# Designing a nanobody against a head-tail connector protein

The target is the head-tail connector protein of Secundilactobacillus kimchicus.

Target sequence: MSETSLDDLKVSLRIDGTNSDDMLTRFIETAESFIKNAINSTDDVSDFVAQDKVKPLFETAVIALASVYYEYRSAVSPYSANVVNLSVNAIIGQLRGLYDTYSERGGFCEKS

Starting nanobody, numbered sequentially along the chain: EVQLVESGGGLVQAGGSLRLSCVASGINIRNYLMAWYRQPPGNERDWVATIVGGYTDYADSVKGRFTVSRDNAKNTLYLQMNSLEPEDTATYYCWDKFSNIWGQGTLVTVSS

Computed backbone of the complex, before any changes:
């Protein structure tokens, strides 16, 4: 979990104070685990998601998904979060593509 | 493909208990926001309980009587229903928020 991920999530959700910090931290951790598992179900992808080329995409997906966990944690209409799901799915697709290259070469290629 | 299959419904006397199961395939429920909804005869689906990242919450009408849980090894979501009342009569559905997938439901009938 990034040191700023909790602060970023709180800004995104317009949450002041610290009363929800434990819950939001759990949502971030769960979202991180979701995205990592979606990249590859068996590999430890922690070094991959820490790469400068990858980290902004990963963090974007994590914050978006954690926001969904927050919004749907209680009684909410089960329709229409398609835009967020589509955005998260699109980023997962990009992360999988980047991971395929990364894992085949043991890292990202340097240009000639 | 994501599939959810509920079971464990049946006829029970008021004051009794039932445990519903929702077996998932195509997802690892450990990382997902999962929920139980119920549809009383002739009515809309009502939210019952949510579980995500160790966080649980319940509709006021079932707090203290129902417990949502999961068994990650069996990829199964549970709803333990105690102190059942006739008003709990409904078809119960499990729901995967991210995939927007519902099970086919399991009928619970509580007789007075």
């Amino acid at each position: 979990m990034s040191e700023t991920s909790l602060d970023d999530l709180k800004v995104s959700l317009r949450i002041d104070g610290t009363n929800s910090d434990d819950m939001l931290t759990r949502f971030i951790e769960t979202a991180e685990s979701f995205i990592k598992n979606a990249i590859n179900s068996t590999d430890d992808v922690s070094d991959f998601v820490a790469q400068d080329k990858v980290k902004p995409l990963f963090e974007t997906a994590v914050i978006a998904l954690a926001s969904v966990y927050y919004e749907y944690r209680s009684a909410v209409s089960p329709y229409s979060a398609n835009v967020v799901n589509l955005s998260v799915n699109a980023i997962i697709g990009q992360l999988r593509g980047l991971y395929d290259t990364y894992s085949e070469r043991g890292g990202f290629c340097e240009k000639s | 493909e994501v599939q959810l299959v509920e079971s464990g419904g049946g006829l029970v006397q008021a004051g009794g208990s039932l445990r519903l199961s929702c077996v998932a395939s195509g997802i690892n429920i450990r990382n997902y926001l999962m929920a139980w909804y119920r549809q009383p005869p002739g009515n809309e689906r009502d939210w019952v309980a949510t579980i995500v990242g160790g966080y649980t919450d319940y509709a006021d009408s079932v707090k203290g009587r129902f417990t949502v849980s999961r068994d990650n090894a069996k990829n199964t979501l549970y709803l333990q229903m105690n102190s059942l009342e006739p008003e709990d009569t409904a078809t119960y559905y499990c729901w995967d928020k991210f995939s927007n997938i519902w099970g086919q439901g399991t009928l619970v009938t509580v007789s007075s």

All structures and binding effects here are model predictions, and experiments might show something different.

## The CDR1 and CDR2 loops

What happens if the binder's CDR2 takes glycine 53 to serine and glycine 54 to valine, where both glycines graze the target's Arg26 and Gly53 also brushes its Thr30? The modelled interaction gets weaker. Ser53 hydrogen-bonds to Thr30, but Val54 adds little, and the binder's Tyr55 leaves the target's Arg73 for Arg26. The loop may need glycine's flexibility at one or both positions.

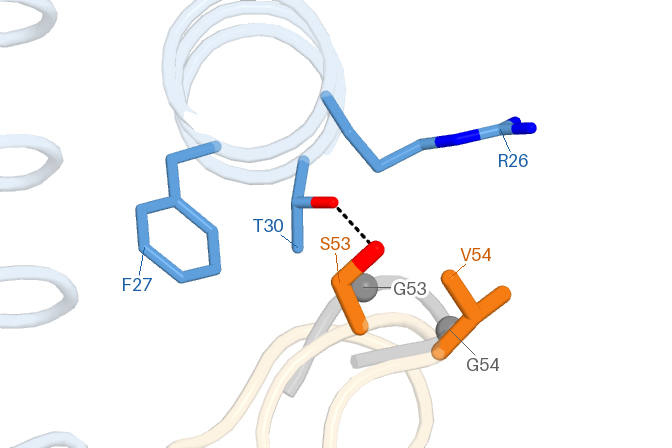
Glycine 53 to serine and glycine 54 to valine near Arg26, Phe27 and Thr30, with old side chains gray, new ones orange and target residues blue. Only one of the repeated predictions is pictured each time, with dashes for its possible hydrogen bonds; some don't hold up in repeat predictions, and the text doesn't count them.

The binder's Tyr32 rests against the target's Phe34, and its Val52 against Phe27 and Tyr69. How does a mutant with tyrosine 32 to arginine and valine 52 to leucine fare? Its modelled interaction is far weaker, and no reliable complex emerges. Either a flexible cation or a longer aliphatic side chain could fit poorly against these aromatic rings.

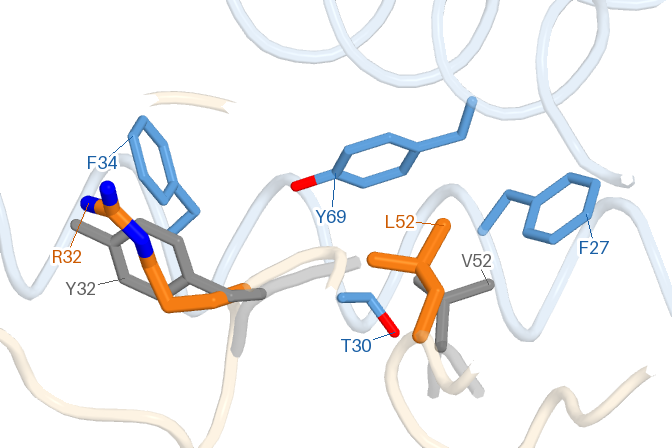
Tyrosine 32 to arginine and valine 52 to leucine, with the target's Phe27, Thr30, Phe34 and Tyr69.

Further along CDR2, Tyr55 lies against the target's Met23, Phe27 and Arg73, while Asp57 hydrogen-bonds to its Ser74. What follows from tyrosine 55 to aspartate with aspartate 57 to asparagine? The modelled interaction weakens sharply, leaving the binder's placement uncertain. Putting a small charged group against methionine and phenylalanine is a plausible cost, though the substitutions are not tested apart.

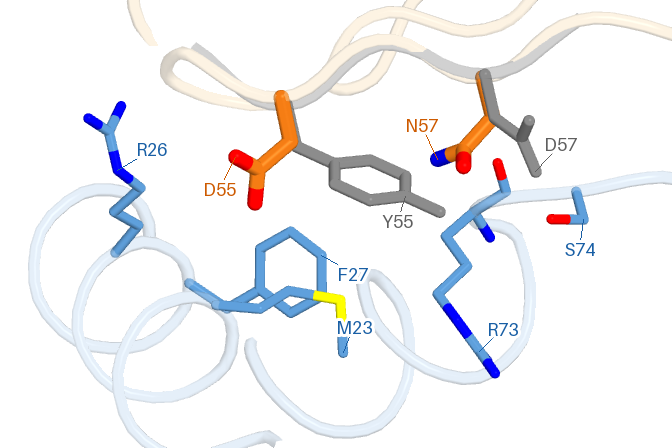
Tyrosine 55 to aspartate and aspartate 57 to asparagine, overlaid on the parent's pose beside the target's Met23, Phe27, Arg73 and Ser74.

What about leucine 33 to lysine and threonine 50 to serine, given that Leu33 contacts the target's Tyr69 and Tyr72, and Thr50 its Arg73? The result is a much weaker modelled interaction, with no dependable pose. Lysine may bury a charge between the tyrosines, while serine gives up a methyl group beside the arginine.

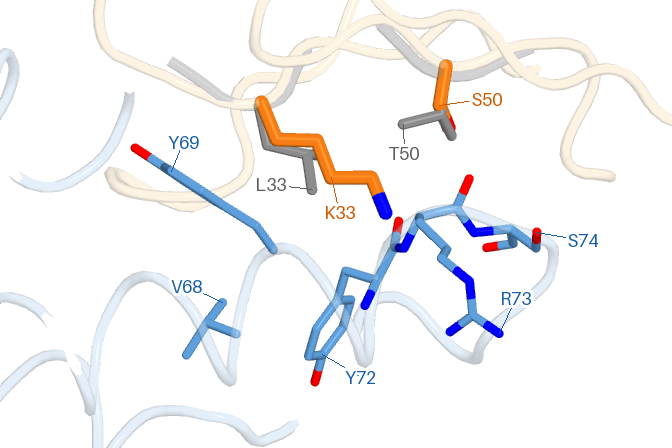
Leucine 33 to lysine and threonine 50 to serine, overlaid on the parent's pose near the target's Tyr69, Tyr72 and Arg73.

Suppose CDR2 instead takes threonine 50 to valine, next to the target's Arg73, and glycine 53 to leucine, where it skims Arg26 and Thr30. What does the added hydrophobicity do? It leaves the modelled interaction far weaker and the binder without a credible position. Leucine may crowd the target's helix, and valine removes a hydroxyl near a charged residue.

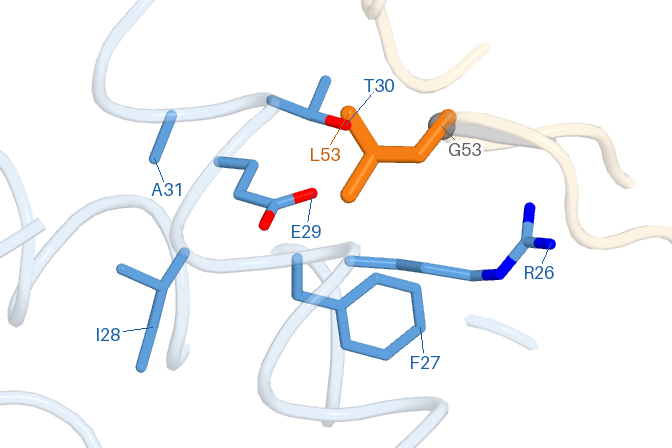
Glycine 53 to leucine, overlaid on the parent's pose along the target's helix from Arg26 to Ala31.

## Around the target's Phe34 and Tyr69

How does the binder respond to tyrosine 32 to asparagine alone, at CDR1's contact with the target's Phe34? The modelled interaction becomes much weaker. Asn32 still reaches Phe34, but the binder's Asn31 loses its hydrogen bond to the target's Ser33, and its Phe98 leaves the target's Leu65. The ring at 32 probably supports neighboring contacts as well as making its own.

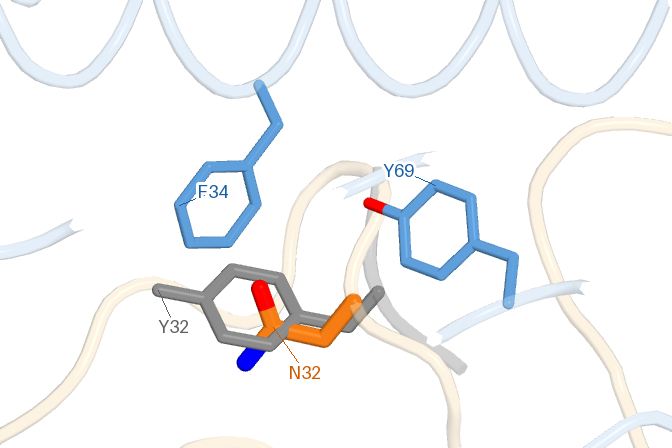
Tyrosine 32 to asparagine, with the target's Phe34 and Tyr69.

And if tyrosine 32 to leucine, against the target's Phe34, comes with leucine 33 to glycine, against its Tyr69 and Tyr72? A large weakening of the modelled interaction follows, and the complex cannot be placed with confidence. Position 32 loses its ring and position 33 its whole side chain, which likely leaves these aromatic residues poorly covered.

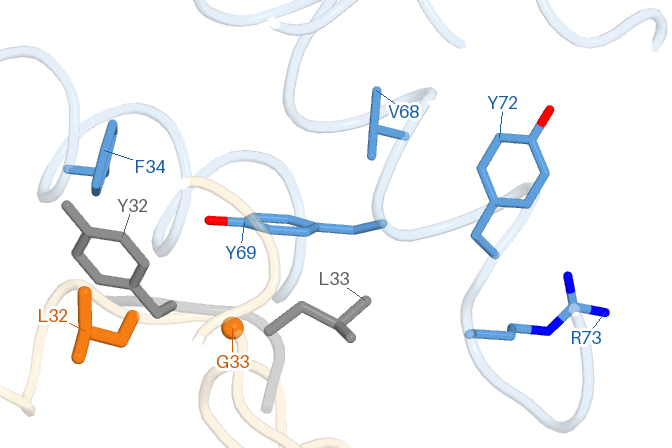
Tyrosine 32 to leucine and leucine 33 to glycine, near the target's Phe34, Tyr69 and Tyr72.

Valine 52 to isoleucine adds one carbon where CDR2 meets the target's Phe27 and Tyr69. What does that carbon do? It makes the modelled interaction weaker. Ile52 keeps both contacts and reaches Arg73, but the binder's Phe98 trades the target's Asn85 and Val88 for Tyr69, losing a backbone hydrogen bond. The extra bulk may shift how the binder sits.

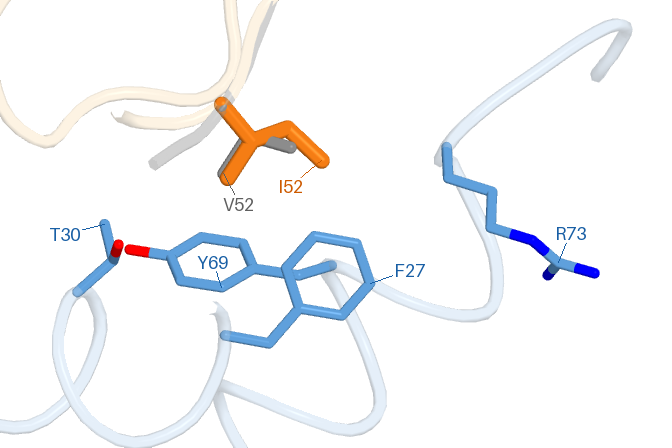
Valine 52 to isoleucine, among the target's Phe27, Thr30, Tyr69 and Arg73.

## Across the three binding loops

In CDR3, Lys97 lies along the target's Val68 and Tyr72, while CDR2's Gly53 just reaches its Arg26 and Thr30. What comes of lysine 97 to leucine with glycine 53 to proline? The modelled interaction is much weaker. Leu97 keeps lysine's contacts and adds a backbone hydrogen bond to the target's Asn85, and Pro53 meets Thr30. However, the binder's Asn31 loses its hydrogen bond to the target's Ser33. Proline's rigidity or the lost charge could be responsible.

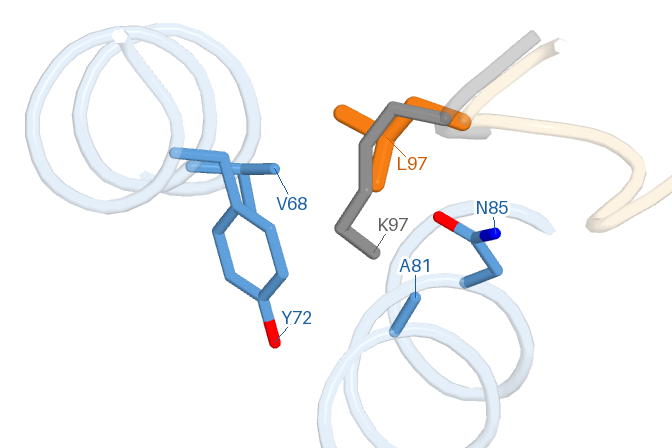
Lysine 97 to leucine, with the target's Val68, Tyr72, Ala81 and Asn85.

CDR1's Asn31 touches the target's Ser33 and Phe34, hydrogen-bonding to Ser33 and, through its backbone, to Tyr69. Does asparagine 31 to aspartate matter? It does: the modelled interaction gets stronger, and this mutant becomes the parent. The contacts are unchanged, so they do not explain the gain. A carboxylate of similar size may simply accept the serine's hydrogen bond better.

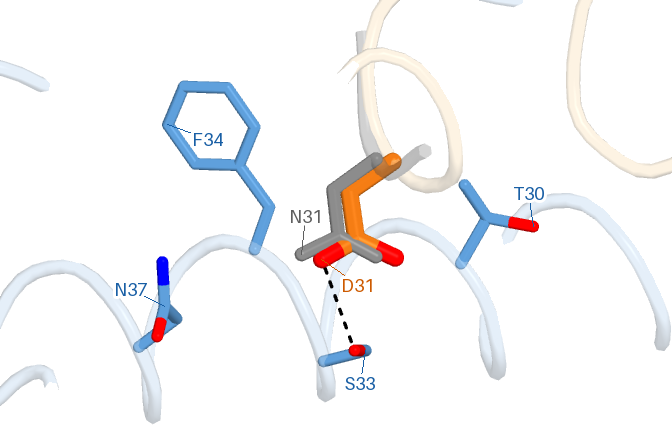
Asparagine 31 to aspartate, beside the target's Thr30, Ser33, Phe34 and Asn37.

With Asp31 in place, what is the effect of tyrosine 32 to histidine, at the target's Phe34, plus valine 52 to isoleucine, at its Phe27 and Tyr69? The modelled interaction holds about level, and the parent stays. His32 keeps the Phe34 contact, Ile52 adds Arg73, and the binder's Asp31 shifts its packing from the target's Ser33 to Thr30. Since isoleucine alone was a cost earlier, histidine may be compensating.

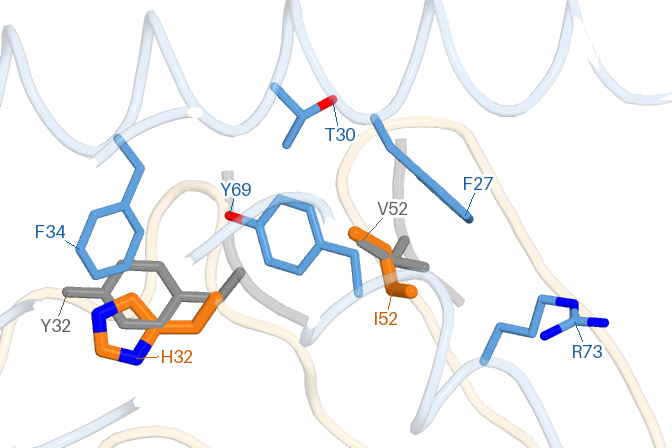
Tyrosine 32 to histidine and valine 52 to isoleucine, with the target's Phe27, Phe34, Tyr69 and Arg73.

What if valine 52 to isoleucine, at the same aromatic pair, is joined by asparagine 100 to glycine, at a CDR3 residue that only brushes the target's Pro78? This mutant has a weaker modelled interaction. Gly100 makes no lasting contact, and Ile52 again reaches Arg73. The binder's Thr50 gains a hydrogen bond to that arginine's backbone, but its Asp57 lets go of the target's Ser74, and its Phe98 of Val88. Crowding at 52 or a looser CDR3 might account for this.

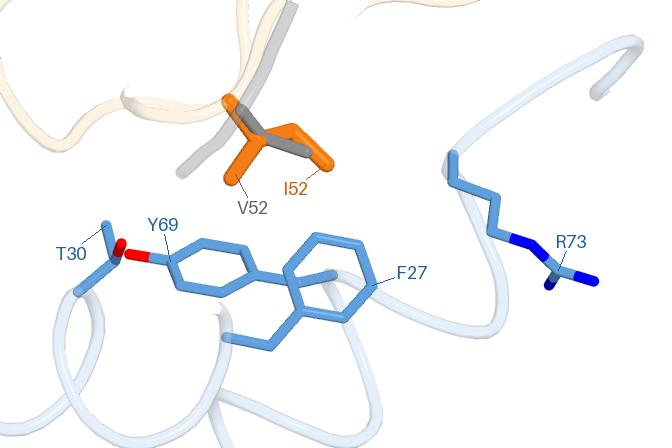
Valine 52 to isoleucine, shown with the target's Phe27, Thr30, Tyr69 and Arg73.

The parent's Asp31 hydrogen-bonds to the target's Ser33 and Tyr69 and touches its Phe34. How does the longer reach of aspartate 31 to glutamate play out? The modelled interaction weakens, although Glu31 keeps every contact and adds a hydrogen bond to the target's Asn37. Charge alone is apparently not enough, and the longer chain may cost more to hold still.

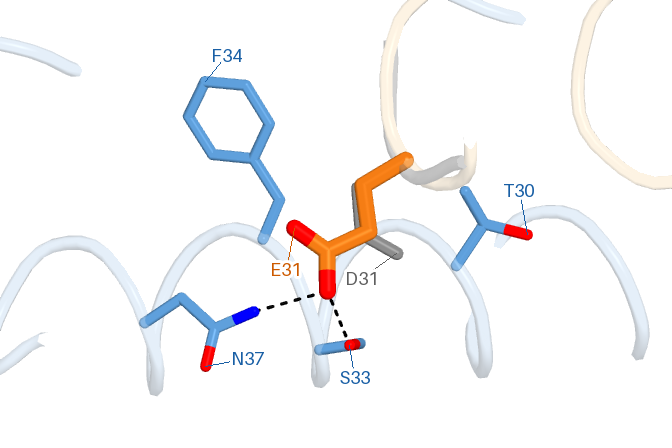
Aspartate 31 to glutamate, beside the target's Thr30, Ser33, Phe34 and Asn37.

What does aspartate 57 to tyrosine do in CDR2, where the aspartate hydrogen-bonds to the target's Ser74? The modelled interaction is essentially unchanged, so the parent is kept. Tyr57 settles against Arg73, while the binder's Tyr55 leaves that residue and Phe27. New hydrogen bonds link the binder's Thr50, Gly53 and Tyr55 to the target's Arg73, Arg26 and Met23, respectively. Gains and losses seem to cancel.

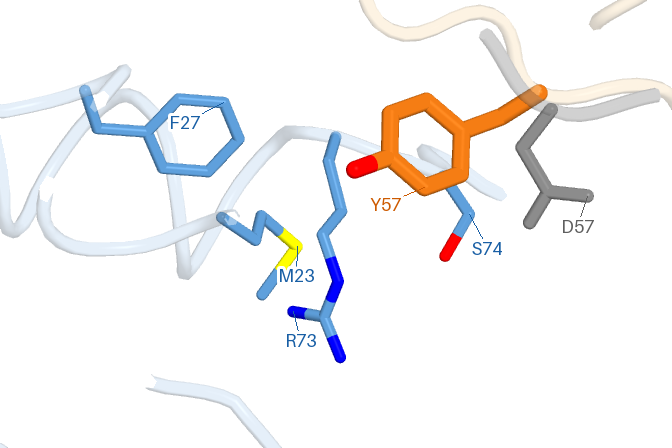
Aspartate 57 to tyrosine, with the target's Met23, Phe27, Arg73 and Ser74.

## The aromatic patch facing positions 32, 52 and 98

CDR3's Phe98 contacts the target's Phe34, Leu65, Asn85, Val88 and Asn89, with a backbone hydrogen bond to Asn85. Where does phenylalanine 98 to asparagine lead when paired with valine 52 to isoleucine, at the target's Phe27 and Tyr69? To a weaker modelled interaction. Asn98 retains only Phe34 and gains a hydrogen bond to Tyr69, while Ile52 spreads to Thr30 and Arg73. The binder's Asp57 also loses its bond to the target's Ser74. Given isoleucine's earlier cost, asparagine need not be the cause.

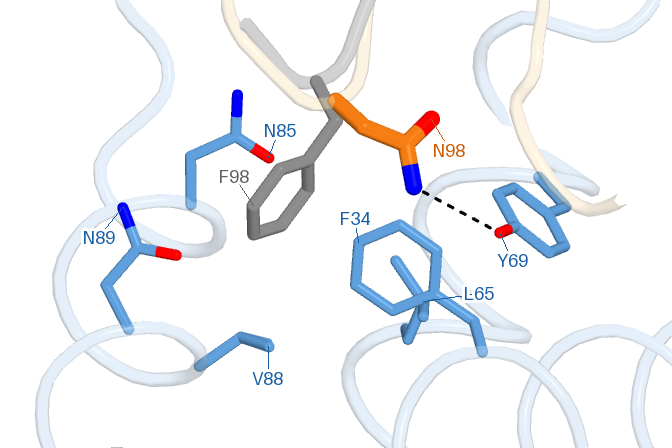
Phenylalanine 98 to asparagine, among the target's Phe34, Leu65, Tyr69, Asn85, Val88 and Asn89.

What about valine 52 to alanine, which puts a smaller side chain against the target's Phe27 and Tyr69? The modelled interaction gets far weaker, with no trustworthy pose. Alanine probably leaves a gap between the rings. Set beside the isoleucine and leucine mutants, this suggests a space that fits valine closely.

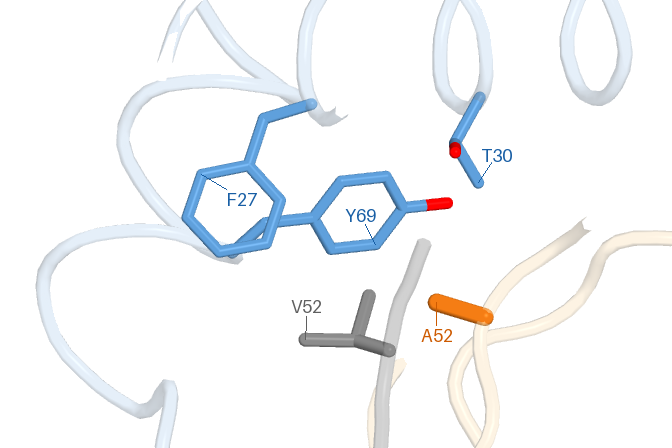
Valine 52 to alanine, with the target's Phe27, Thr30 and Tyr69.

The binder's Tyr32 and Phe98 share the target's Phe34, and Phe98 also extends to its Leu65, Asn85, Val88 and Asn89. How do tyrosine 32 to asparagine and phenylalanine 98 to leucine do together? The modelled interaction is greatly weakened, and the binder finds no convincing position. Asn32 was already costly alone, so this says little about leucine.

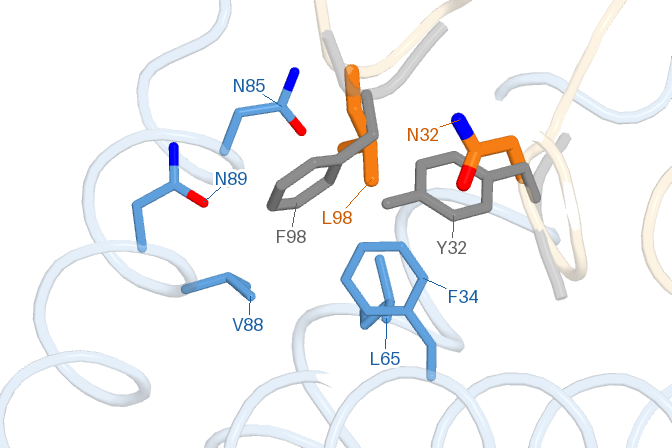
Tyrosine 32 to asparagine and phenylalanine 98 to leucine, near the target's Phe34, Leu65, Asn85, Val88 and Asn89.

And how do tyrosine 32 to histidine and phenylalanine 98 to asparagine do, replacing the same rings around the target's Phe34? The modelled interaction gets stronger, and both substitutions are kept. His32 and Asn98 both touch Phe34, and Asn98 gives up phenylalanine's other contacts to lie against Tyr69 and hydrogen-bond to it. The binder's Asp31 gains the target's Thr30 and a hydrogen bond to the Phe34 backbone, while its Asp57 releases Ser74. Smaller side chains may let CDR1 settle closer, but neither substitution is tested alone.

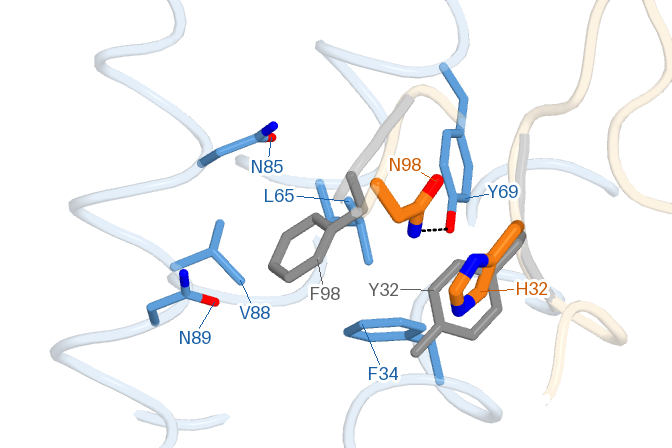
Tyrosine 32 to histidine and phenylalanine 98 to asparagine, with the target's Phe34, Leu65, Tyr69 and Asn85.

## What the target favors

That mutant is the best overall, carrying Asp31, His32 and Asn98. Its modelled interaction is far stronger than the starting nanobody's, and its interface is predicted with confidence.

Final sequence: EVQLVESGGGLVQAGGSLRLSCVASGINIRDHLMAWYRQPPGNERDWVATIVGGYTDYADSVKGRFTVSRDNAKNTLYLQMNSLEPEDTATYYCWDKNSNIWGQGTLVTVSS

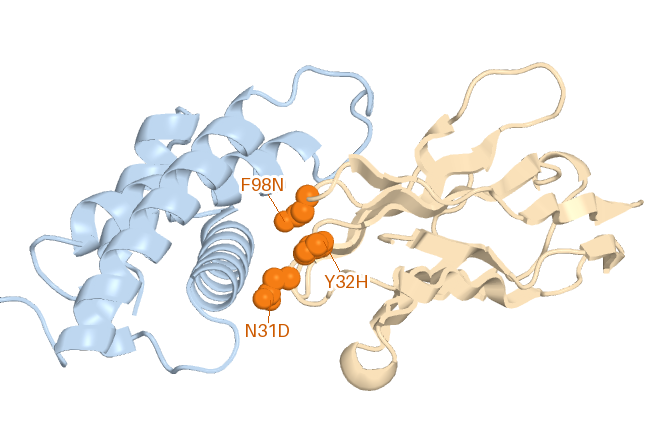
The final complex, with the target pale blue, the binder pale orange and side chains that differ from the start as orange spheres.

The predictions favor close coverage of the target's Phe27, Phe34, Tyr69 and Tyr72, with well-placed hydrogen bonds to its Ser33 and Tyr69. On the binder, that means a short carboxylate at 31, a ring at 32 and valine at 52. Asparagine suits 98 when paired with His32.

They also favor keeping the binder's Leu33, Thr50, Gly53, Gly54, Tyr55 and Lys97, although these change only in double mutants. Position 57 accepts aspartate or tyrosine. The binder's Tyr37, Trp47, Trp95 and Trp102 meet the target from Tyr72 to Pro78 and are never varied.

The predictions argue against losing the ring at 32, resizing 52, lengthening 31 or filling the glycine positions in CDR2. They also caution against choosing a substitution just because it adds contacts, since Ile52 and Glu31 each do so while weakening the modelled interaction.